A cysteine on a β-strand, flanked by polar and charged helices and loops, marked the site on the Arabidopsis thaliana protein-tyrosine-phosphatase MKP1 where an antibody Fv was modelled.

Target sequence: ECSKVADHIYVGGDAVAKDKSILKNNGITHILNCVGFICPEYFKSDFCYRSLWLQDSPSEDITSILYDVFDYFEDVREQSGRIFVHCCQGVSRSTSLVIAYLMWREGQSFDDAFQYVKSARGIADPNMGFACQLLQCQKRVHA

Starting Fv: VH: EVQLVESGGGLVQPGRSLRLSCTASGFTFSRSWMDWVRQAPGKGLEWVAEIRNSKDSYATYYAESVKGRFTISRDDSKSIVYLQMNSLRTEDTALYYCARLFYNEWYMDVWGKGTTVTVSS VL: DIQMTQSPSSVSASVGDRVTITCRASQSVSSYLNWYQQKPGKAPKLLIYRASNLQSGVPSRFSGSGSGTDFTLTISSLQPEDFASYFCQQGYSTPLTFGGGTKVEME

The predicted pose of the binder on its target:
């Protein structure tokens, strides 16, 4: 399932990532692949890809890459594009990056950003490590 | 004023090479995706090649008919797109347009006037 | 590759006529179908994008419709400046491909 979680941001799993018709019907122009070691860039010439190599593990450090991800989301927004962010199931890794972006861009608390994303994608469930990391960096992201 | 100006066309023999240039002005060239499209005399349009911006690692894509023979490149500091055409064939004879691709909708919104390439023995 | 078949290849028409041009894709292109006008000696000019959206500055007598595989460009009342060639182009899948063109000429 492909979920619109912000004005220019869509989230889903690998099943959506490999379905060109769903991506094109949603007007997707850019794809952020959180699991580059597992999922290939299925339609490399039809979209603009960026790949990350994130494990769905509480010990995976996502805070070190957040500002690069924010810059990419902003580049897409400035170009009036639409970005599809995915991992395997669209539950933890992809949703955590979008939550962090809303915290930064909109000044939302972790709890408010999480509820906003979860209202659009009910299965959103960052792993405990990602949630803790976002809570710990909230002041820095809001600066 | 947004403008694309192609140059470098001419008459060449089969097997030879040419390099086309396209100079851009009036827009932020470094953020744009740029394409070459050709039109053989009396024929329709054929997409040839595309080069993307630095955010997409300057990725390049080619039509199967030119893959391995043509190379698209760009110089963002000069706002120029190049098309290096090697091993030219008579079927490459065409008017070559440089175009800016609007990737949200996948149309070319700015076109140059074109430069003519004639490949003939 | 997605083949675009355009018909008719030419049409003779008079000022004021309604002109209809069709474009068929070999597989679904969703709504990613664009229309261009090309006058002799000139570069193509975008008329319609995403099947039905009029590009800025294009007269309202031009309209587009269709989705999937079958698309239509309509000129409701032909004007003297509309005698030109028209091309469809799919933007669904690379390589981008164009129809063979339809030449609209004075009767």
């Amino acid at each position: 399932e492909c979920s619109k979680v912000a004005d220019h941001i869509y989230v889903g799993g690998d099943a959506v990532a490999k379905d060109k018709s769903i991506l094109k019907n949603n007007g997707i122009t850019h794809i952020l692949n959180c699991v580059g070691f597992i999922c290939p860039e299925y339609f490399k010439s039809d979209f603009c890809y960026r790949s990350l190599w994130l494990q769905d593990s509480p010990s995976e450090d996502i805070t070190s890459i957040l500002y690069d991800v924010f810059d990419y989301f902003e580049d897409v927004r400035e170009q009036s594009g639409r970005i599809f962010v995915h991992c395997c199931q669209g539950v933890s890794r992809s949703t955590s990056l979008v939550i962090a972006y809303l915290m930064w861009r909109e000044g939302q608390s972790f709890d408010d950003a999480f509820q906003y994303v979860k209202s659009a994608r009910g299965i959103a469930d960052p792993n405990m490590g990602f949630a803790c990391q976002l809570l710990q960096c909230q002041k820095r992201v809001h600066a | 004023e947004v403008q694309l100006v192609e140059s470098g066309g001419g008459l060449v023999q089969p097997g030879r090479s040419l390099r086309l240039s396209c100079t851009a002005s009036g827009f932020t060239f470094s953020r744009s995706w740029m394409d070459w499209v050709r039109q053989a005399p009396g024929k329709g349009l054929e997409w040839v090649a595309e080069i993307r911006n630095s955010k997409d690692s300057y990725a390049t894509y080619y039509a199967e008919s030119v893959k391995g023979r043509f190379t698209i490149s760009r110089d963002d500091s000069k706002s120029i797109v190049y098309l290096q055409m090697n091993s030219l064939r008579t079927e490459d004879t065409a008017l070559y347009y440089c175009a800016r691709l609007f990737y949200n909708e996948w149309y070319m919104d700015v076109w140059g006037k074109g430069t003519t390439v004639t490949v003939s023995s | 590759d997605i083949q675009m078949t355009q018909s008719p290849s030419s049409v003779s028409a008079s000022v004021g006529d309604r002109v209809t041009i069709t474009c068929r894709a070999s597989q679904s292109v969703s709504s990613y179908l664009n229309w261009y006008q090309q006058k002799p000696g000139k570069a193509p000019k975008l008329l319609i994008y995403r099947a039905s959206n009029l590009q800025s500055g294009v007269p309202s007598r031009f309209s587009g419709s269709g989705s999937g595989t079958d698309f239509t460009l309509t000129i409701s009342s032909l004007q003297p400046e509309d005698f030109a060639s028209y091309f469809c182009q799919q933007g669904y899948s690379t390589p981008l491909t164009f129809g063979g063109g339809t030449k609209v000429e004075m009767e």

All structures and binding effects described here were computed, and experiments would be needed to confirm them. HC and LC mark the antibody's heavy and light chains, and numbering runs sequentially along each chain rather than following an antibody scheme.

In the starting model, HC W33 and HC D56 rested against that cysteine, target C48. HC R52 hydrogen-bonded to the backbone of target S45 and F47, while HC K55 formed salt bridges with target D71 and D75. CDR-H3 reached target T29, H30, D46, Q79 and S80, and the light chain met target K20, K24, N25, S45 and D46. This design served as the first lead.

## Variant 1

HC N104→H replaced a CDR-H3 asparagine that lay against target T29 and hydrogen-bonded to the backbone of target Q79 and S80. For this variant, the interface was predicted to bind about as well as before, so the mutation was not kept.

Histidine preserved those hydrogen bonds and leaned on target S80 instead of T29. Both side chains can donate hydrogen bonds, which probably made the exchange an even one.

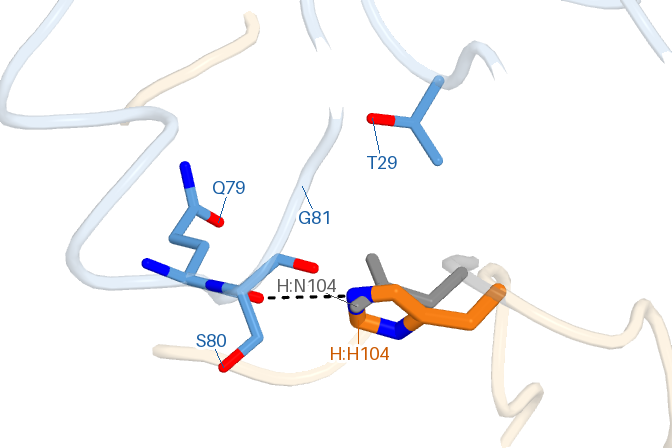
HC N104→H near target T29, Q79 and S80, with the old side chain gray, the new one orange and target residues blue. These views use one predicted model apiece and draw its polar contacts as dashes; the description keeps to bonds found in a majority of the models.

## Variant 2

HC R31→Y, HC D56→E and LC R50→Y were introduced together. HC D56 had packed against target C48, while HC R31 only grazed target Q79 and LC R50 grazed target K24. The predicted hold on the target was looser, and the current lead stayed.

HC E56 still met target C48, but neither tyrosine found a steady partner, and the LC G91 backbone lost its hydrogen bond to target K24. Removing two positive charges may have mattered, though no single mutation could be blamed.

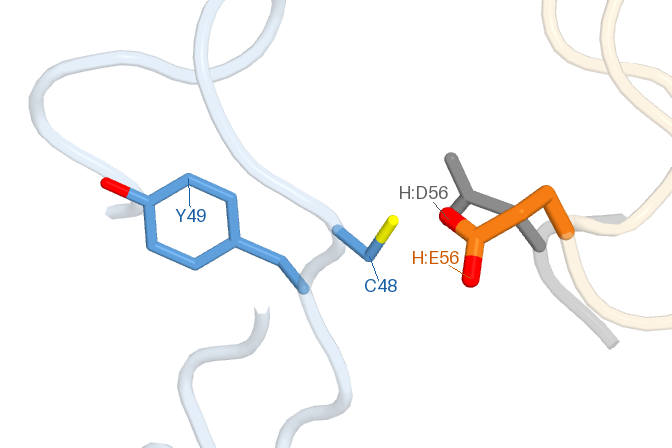
HC D56→E beside target C48 and Y49.

## Variant 3

HC D56→E was next tried alone, lengthening the acidic side chain on target C48 by one methylene. Its computed effect on binding was neutral, and it was not adopted.

Glutamate kept the cysteine contact, although hydrogen bonds to target K24 and K44 disappeared elsewhere. Isolating it suggested that the loss in variant 2 involved one or both arginine replacements.

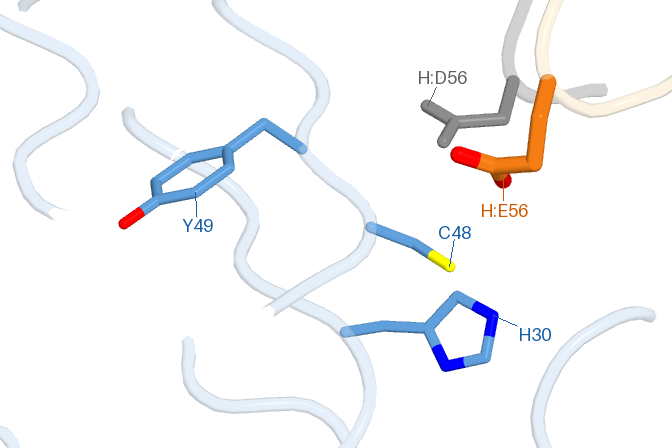
HC D56→E with target H30, C48 and Y49.

## Variant 4

This variant combined HC R31→G, HC S54→K, HC D56→E and HC A59→Y. Of the old residues, the aspartate sat on target C48, the arginine brushed target Q79, and the others had no steady contact. The set was predicted to benefit binding and became the current lead.

HC Y59 now packed against target K44, HC E56 stayed on target C48, and HC Y103 shifted from target T29 to C48. An aromatic ring can cover a lysine's hydrocarbon stem where alanine falls short. That was a plausible source of the gain, but the tyrosine was never tested alone.

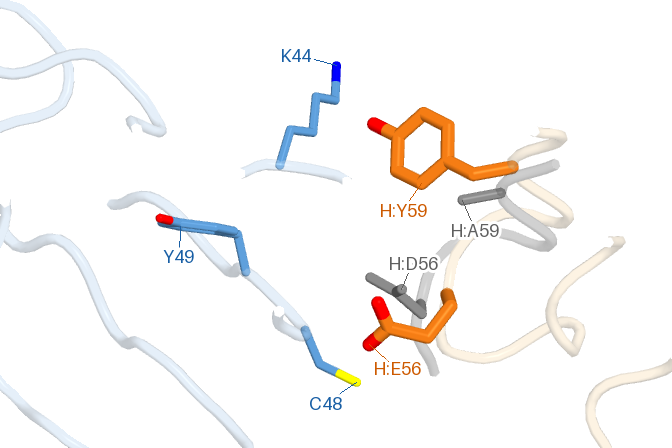
HC D56→E and HC A59→Y with target K44, C48 and Y49.

## Variant 5

HC K54→S, HC E56→Y and LC R50→Y came next. HC K54 had no steady partner, HC E56 rested on target C48, and LC R50 skimmed target K24 and G27. In the predictions, this binder fell far short of the current lead and was dropped.

It could not be placed on the target with confidence, so its contacts offered no explanation. A bulky ring at HC position 56 may have been hard to fit beside the cysteine's strand.

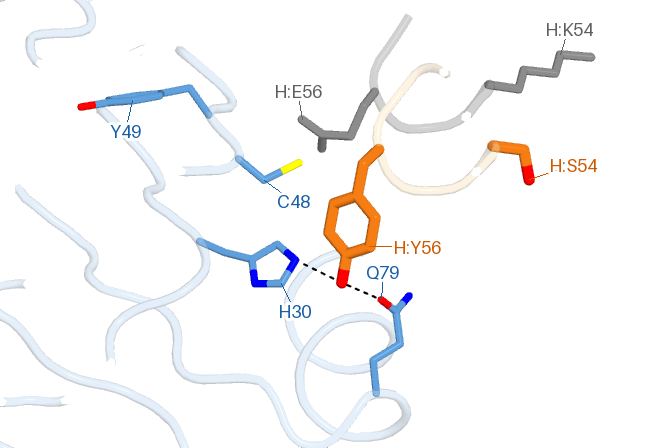
HC E56→Y and HC K54→S with target H30, C48, Y49 and Q79.

## Variant 6

HC L101→M was paired with LC R50→Y. The CDR-H3 leucine made no lasting target contact, and the CDR-L2 arginine lightly touched target K24 and G27. With these mutations, predicted binding ranked slightly below that of the current lead, which was retained.

Neither new residue engaged the target. The small cost could have reflected the lost arginine or altered packing within the antibody.

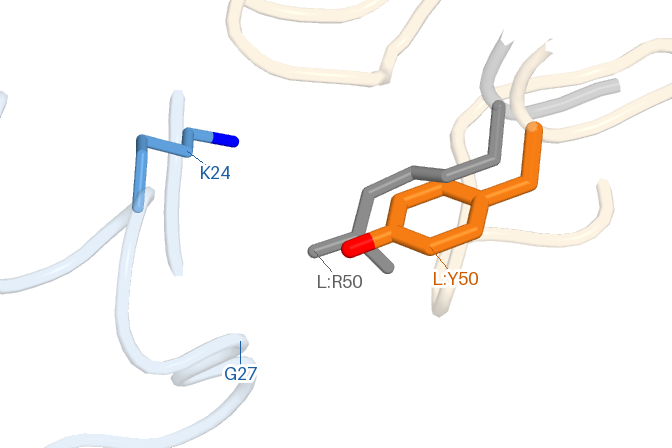
LC R50→Y near target K24 and G27.

## Variant 7

HC Y103→H and HC W106→Y made two CDR-H3 aromatics smaller. The tyrosine had packed against target H30 and C48 and hydrogen-bonded to target Q79, while the tryptophan lay on target D46. The resulting interface was predicted to bind worse, and both mutations were discarded.

HC H103 kept the hydrogen bond but lost the packing. HC Y106 stayed on target D46 and added a bond to its backbone, while HC Y61 lost one to the backbone of target K44. The new polar contact apparently could not make up for reduced aromatic coverage.

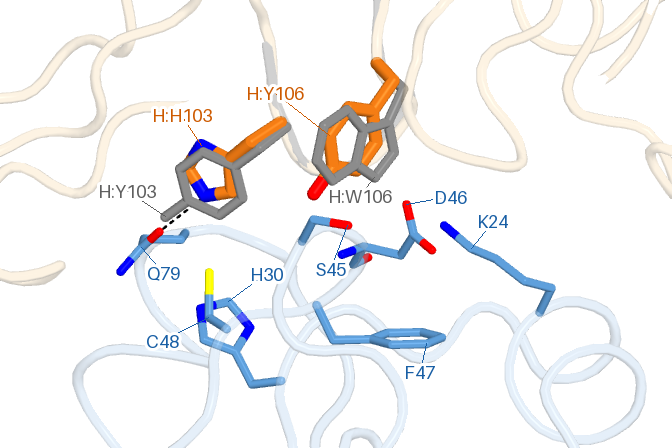
HC W106→Y and HC Y103→H with target H30, D46, C48 and Q79.

## Variant 8

The mutations here were HC S57→Y, HC N104→H and LC R50→D. The serine had no steady contact, the asparagine met target T29 and the backbone of target Q79 and S80, and the arginine grazed target K24 and G27. The modelled hold became tighter, and all three passed into the current lead.

HC Y57 hydrogen-bonded to the target's own R50. HC H104 packed against target T29 and S80 while bonding to the backbone of target Q79, and HC Y103 regained target T29. Since the histidine alone had been neutral in the starting design, the tyrosine's reach or the charge reversal near target K24 may have contributed.

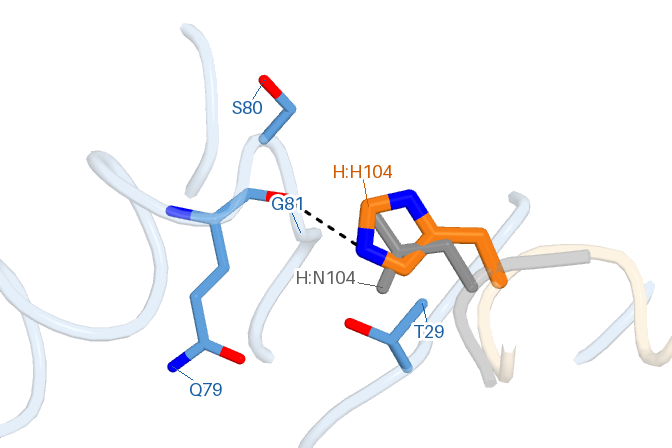
HC N104→H among target T29, Q79, S80 and G81.

## Variant 9

LC S31→Y and LC D50→Y replaced two residues that had no stable target contact. The predicted effect on binding was neutral, leaving the current lead unchanged.

Neither ring settled on the target, which probably explained why the added aromatic surface brought nothing. The result also suggested that a negative charge at LC position 50 was dispensable.

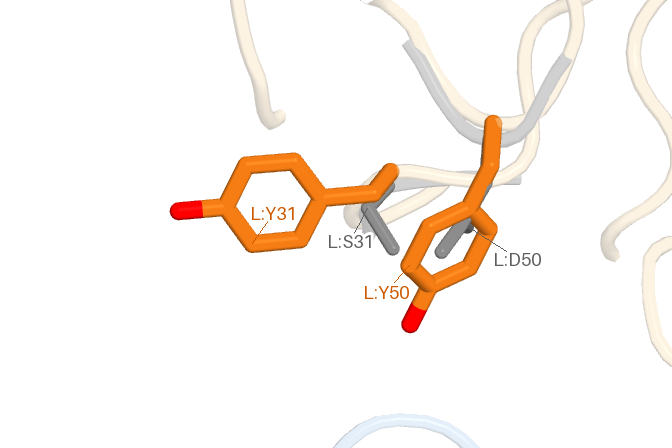
LC S31→Y and LC D50→Y, with no target residue close enough to be drawn.

## Variant 10

HC Y61→W was combined with HC M108→F and LC S28→D. The framework tyrosine had rested on target S45, whereas the other two had no steady partner. Together, the mutations were predicted to be strongly detrimental to binding, and the variant was set aside.

No reliable binding pose emerged. Either enlarged heavy-chain residue might have disturbed the shape of the binding surface, but this variant alone could not identify the cause.

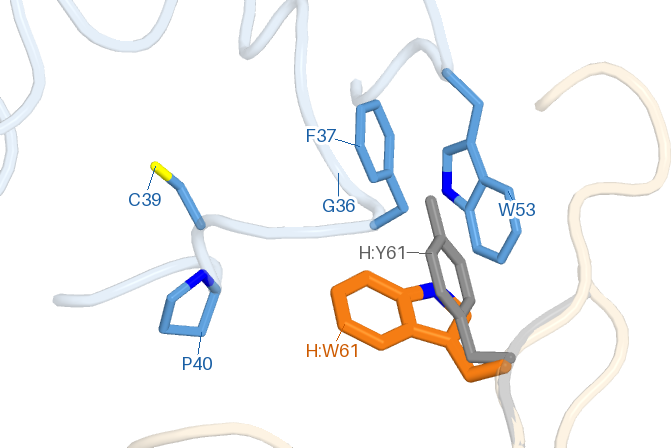
HC Y61→W, with the old binder laid onto the new pose, near target G36, F37, C39, P40 and W53.

## Variant 11

HC Y61→W and LC S28→D were tried again, now with LC D50→Y and LC N53→E. Among the old residues, only HC Y61 had a steady contact, with target S45. This binder slightly outperformed the current lead in predicted binding and took its place.

HC W61 spread over target K44 as well as S45, while the light-chain mutations made no lasting contacts. The broader ring may have supplied the small gain. The comparison also cast suspicion on HC M108→F in variant 10, perhaps through disturbed packing at the base of CDR-H3.

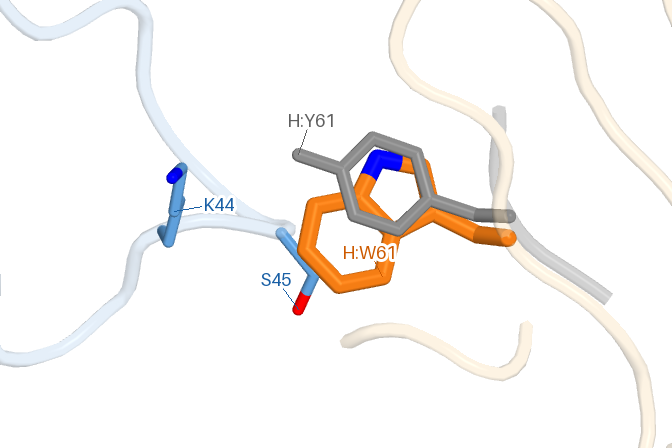
HC Y61→W beside target K44 and S45.

## Variant 12

HC E64→D shortened a framework side chain that had no steady target contact. With it, the antibody was expected to bind on a par with the current lead, so it was not carried forward.

The aspartate also stayed off the target, and with the charge preserved, there was presumably little to alter the interface.

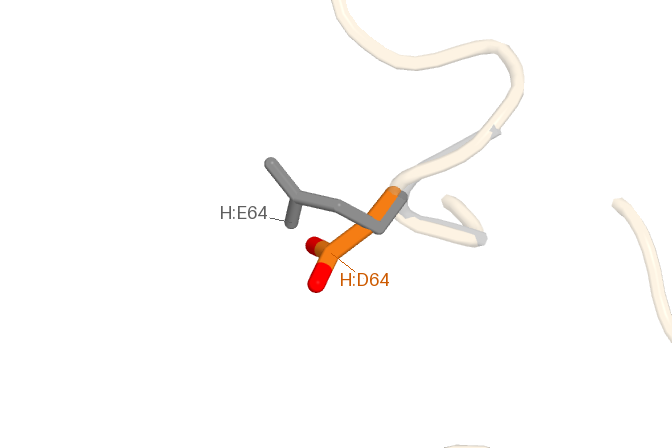
HC E64→D, with no target residue near enough to show.

## Variant 13

HC E56→W alone replaced the glutamate lying against target C48. The computed hold on the target was far looser, and the glutamate was kept.

Tryptophan touched target T29, H30, F47 and C48, and HC Y57 gained contacts nearby. However, HC W33 lost target C48, and HC R52 lost hydrogen bonds to the backbone of target K44 and F47. The large ring seemed to gain its contacts at its neighbors' expense, consistent with the result for tyrosine here in variant 5.

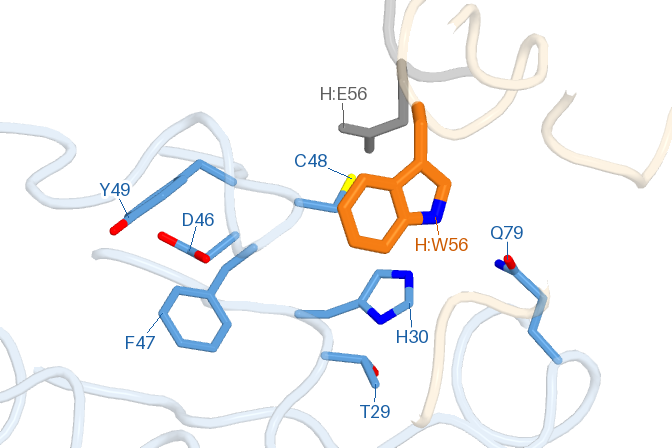
HC E56→W among target T29, H30, F47 and C48.

## Variant 14

HC E64→D was joined by two reversions, LC D28→S and LC E53→N. None of the old residues had steadily touched the target. The interface was predicted to bind much as before, and the current lead stood.

The replacements made no stable contacts either. The two light-chain acids therefore probably contributed little to variant 11.

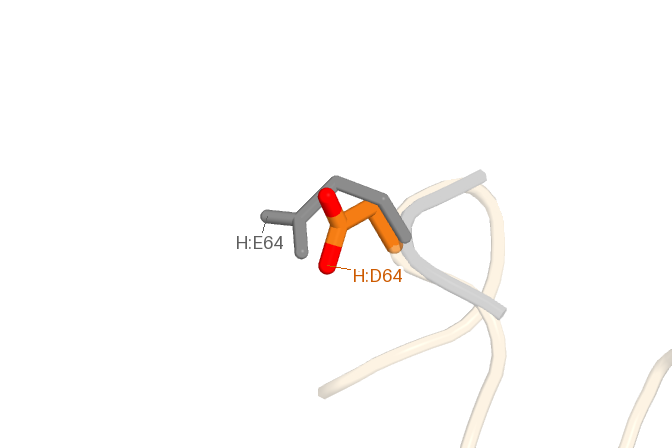
HC E64→D, with no target residue within drawing range.

## Variant 15

HC E64→D and LC D28→S were tested with LC E53 left in place, again changing residues without steady target partners. The computed effect on binding was neutral, and neither was adopted.

Both new side chains remained clear of the target, supporting the view that these positions tolerated modest changes.

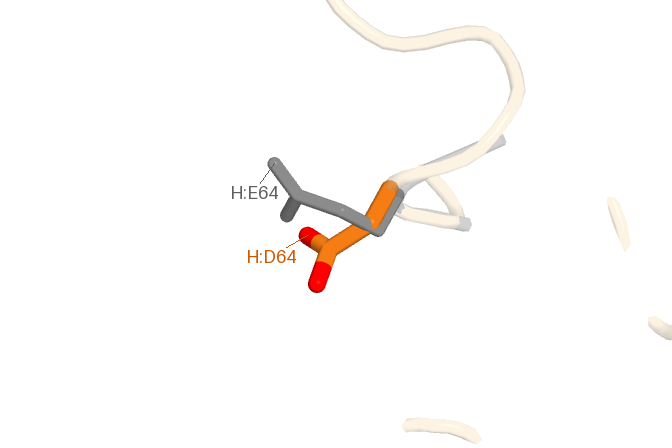
HC E64→D, with no target residue close enough to appear.

## What the predictions favored

The best design was variant 11, predicted to bind far better than the starting Fv, with a confidently modelled interface. It carried HC R31→G, S54→K, D56→E, S57→Y, A59→Y, Y61→W and N104→H, together with LC S28→D, R50→Y and N53→E.

Final Fv: VH: EVQLVESGGGLVQPGRSLRLSCTASGFTFSGSWMDWVRQAPGKGLEWVAEIRNKKEYYYTWYAESVKGRFTISRDDSKSIVYLQMNSLRTEDTALYYCARLFYHEWYMDVWGKGTTVTVSS VL: DIQMTQSPSSVSASVGDRVTITCRASQDVSSYLNWYQQKPGKAPKLLIYYASELQSGVPSRFSGSGSGTDFTLTISSLQPEDFASYFCQQGYSTPLTFGGGTKVEME

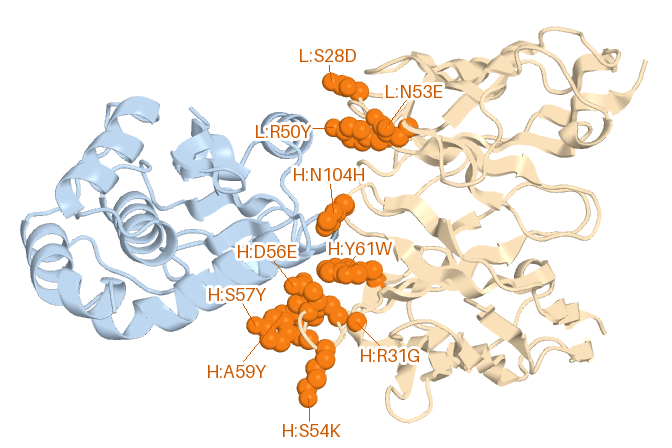
The final complex, with the target pale blue, the binder pale orange and side chains that differ from the start as orange spheres.

Against this site, the predictions favored aromatic packing supported by hydrogen bonds. HC W33 and HC Y103 covered target C48, alongside an aspartate or glutamate at HC position 56. HC Y59 and HC W61 lay against target K44, and HC W106 against target D46. HC position 104 accepted either asparagine or histidine as a donor to the backbone of target Q79. HC Y57 arrived in a favorable set, though its hydrogen bond did not persist in the final model. Every gain came from grouped mutations, so individual credit remained an inference.

Several positions were never varied but featured in both the first and final interfaces. HC R52 bonded to the backbone around target S45, and HC K55 paired with target D75. LC Y32 and LC Y92 packed against target K24, while the small hydroxyl side chains of LC S30, S93 and T94 bonded to target N25, K20 and D46, respectively.

The predictions argued against bulky aromatics at HC position 56, against shrinking HC Y103 and HC W106 together and, less certainly, against phenylalanine at HC position 108. They favored added rings where these could reach the target without displacing contacts already in place.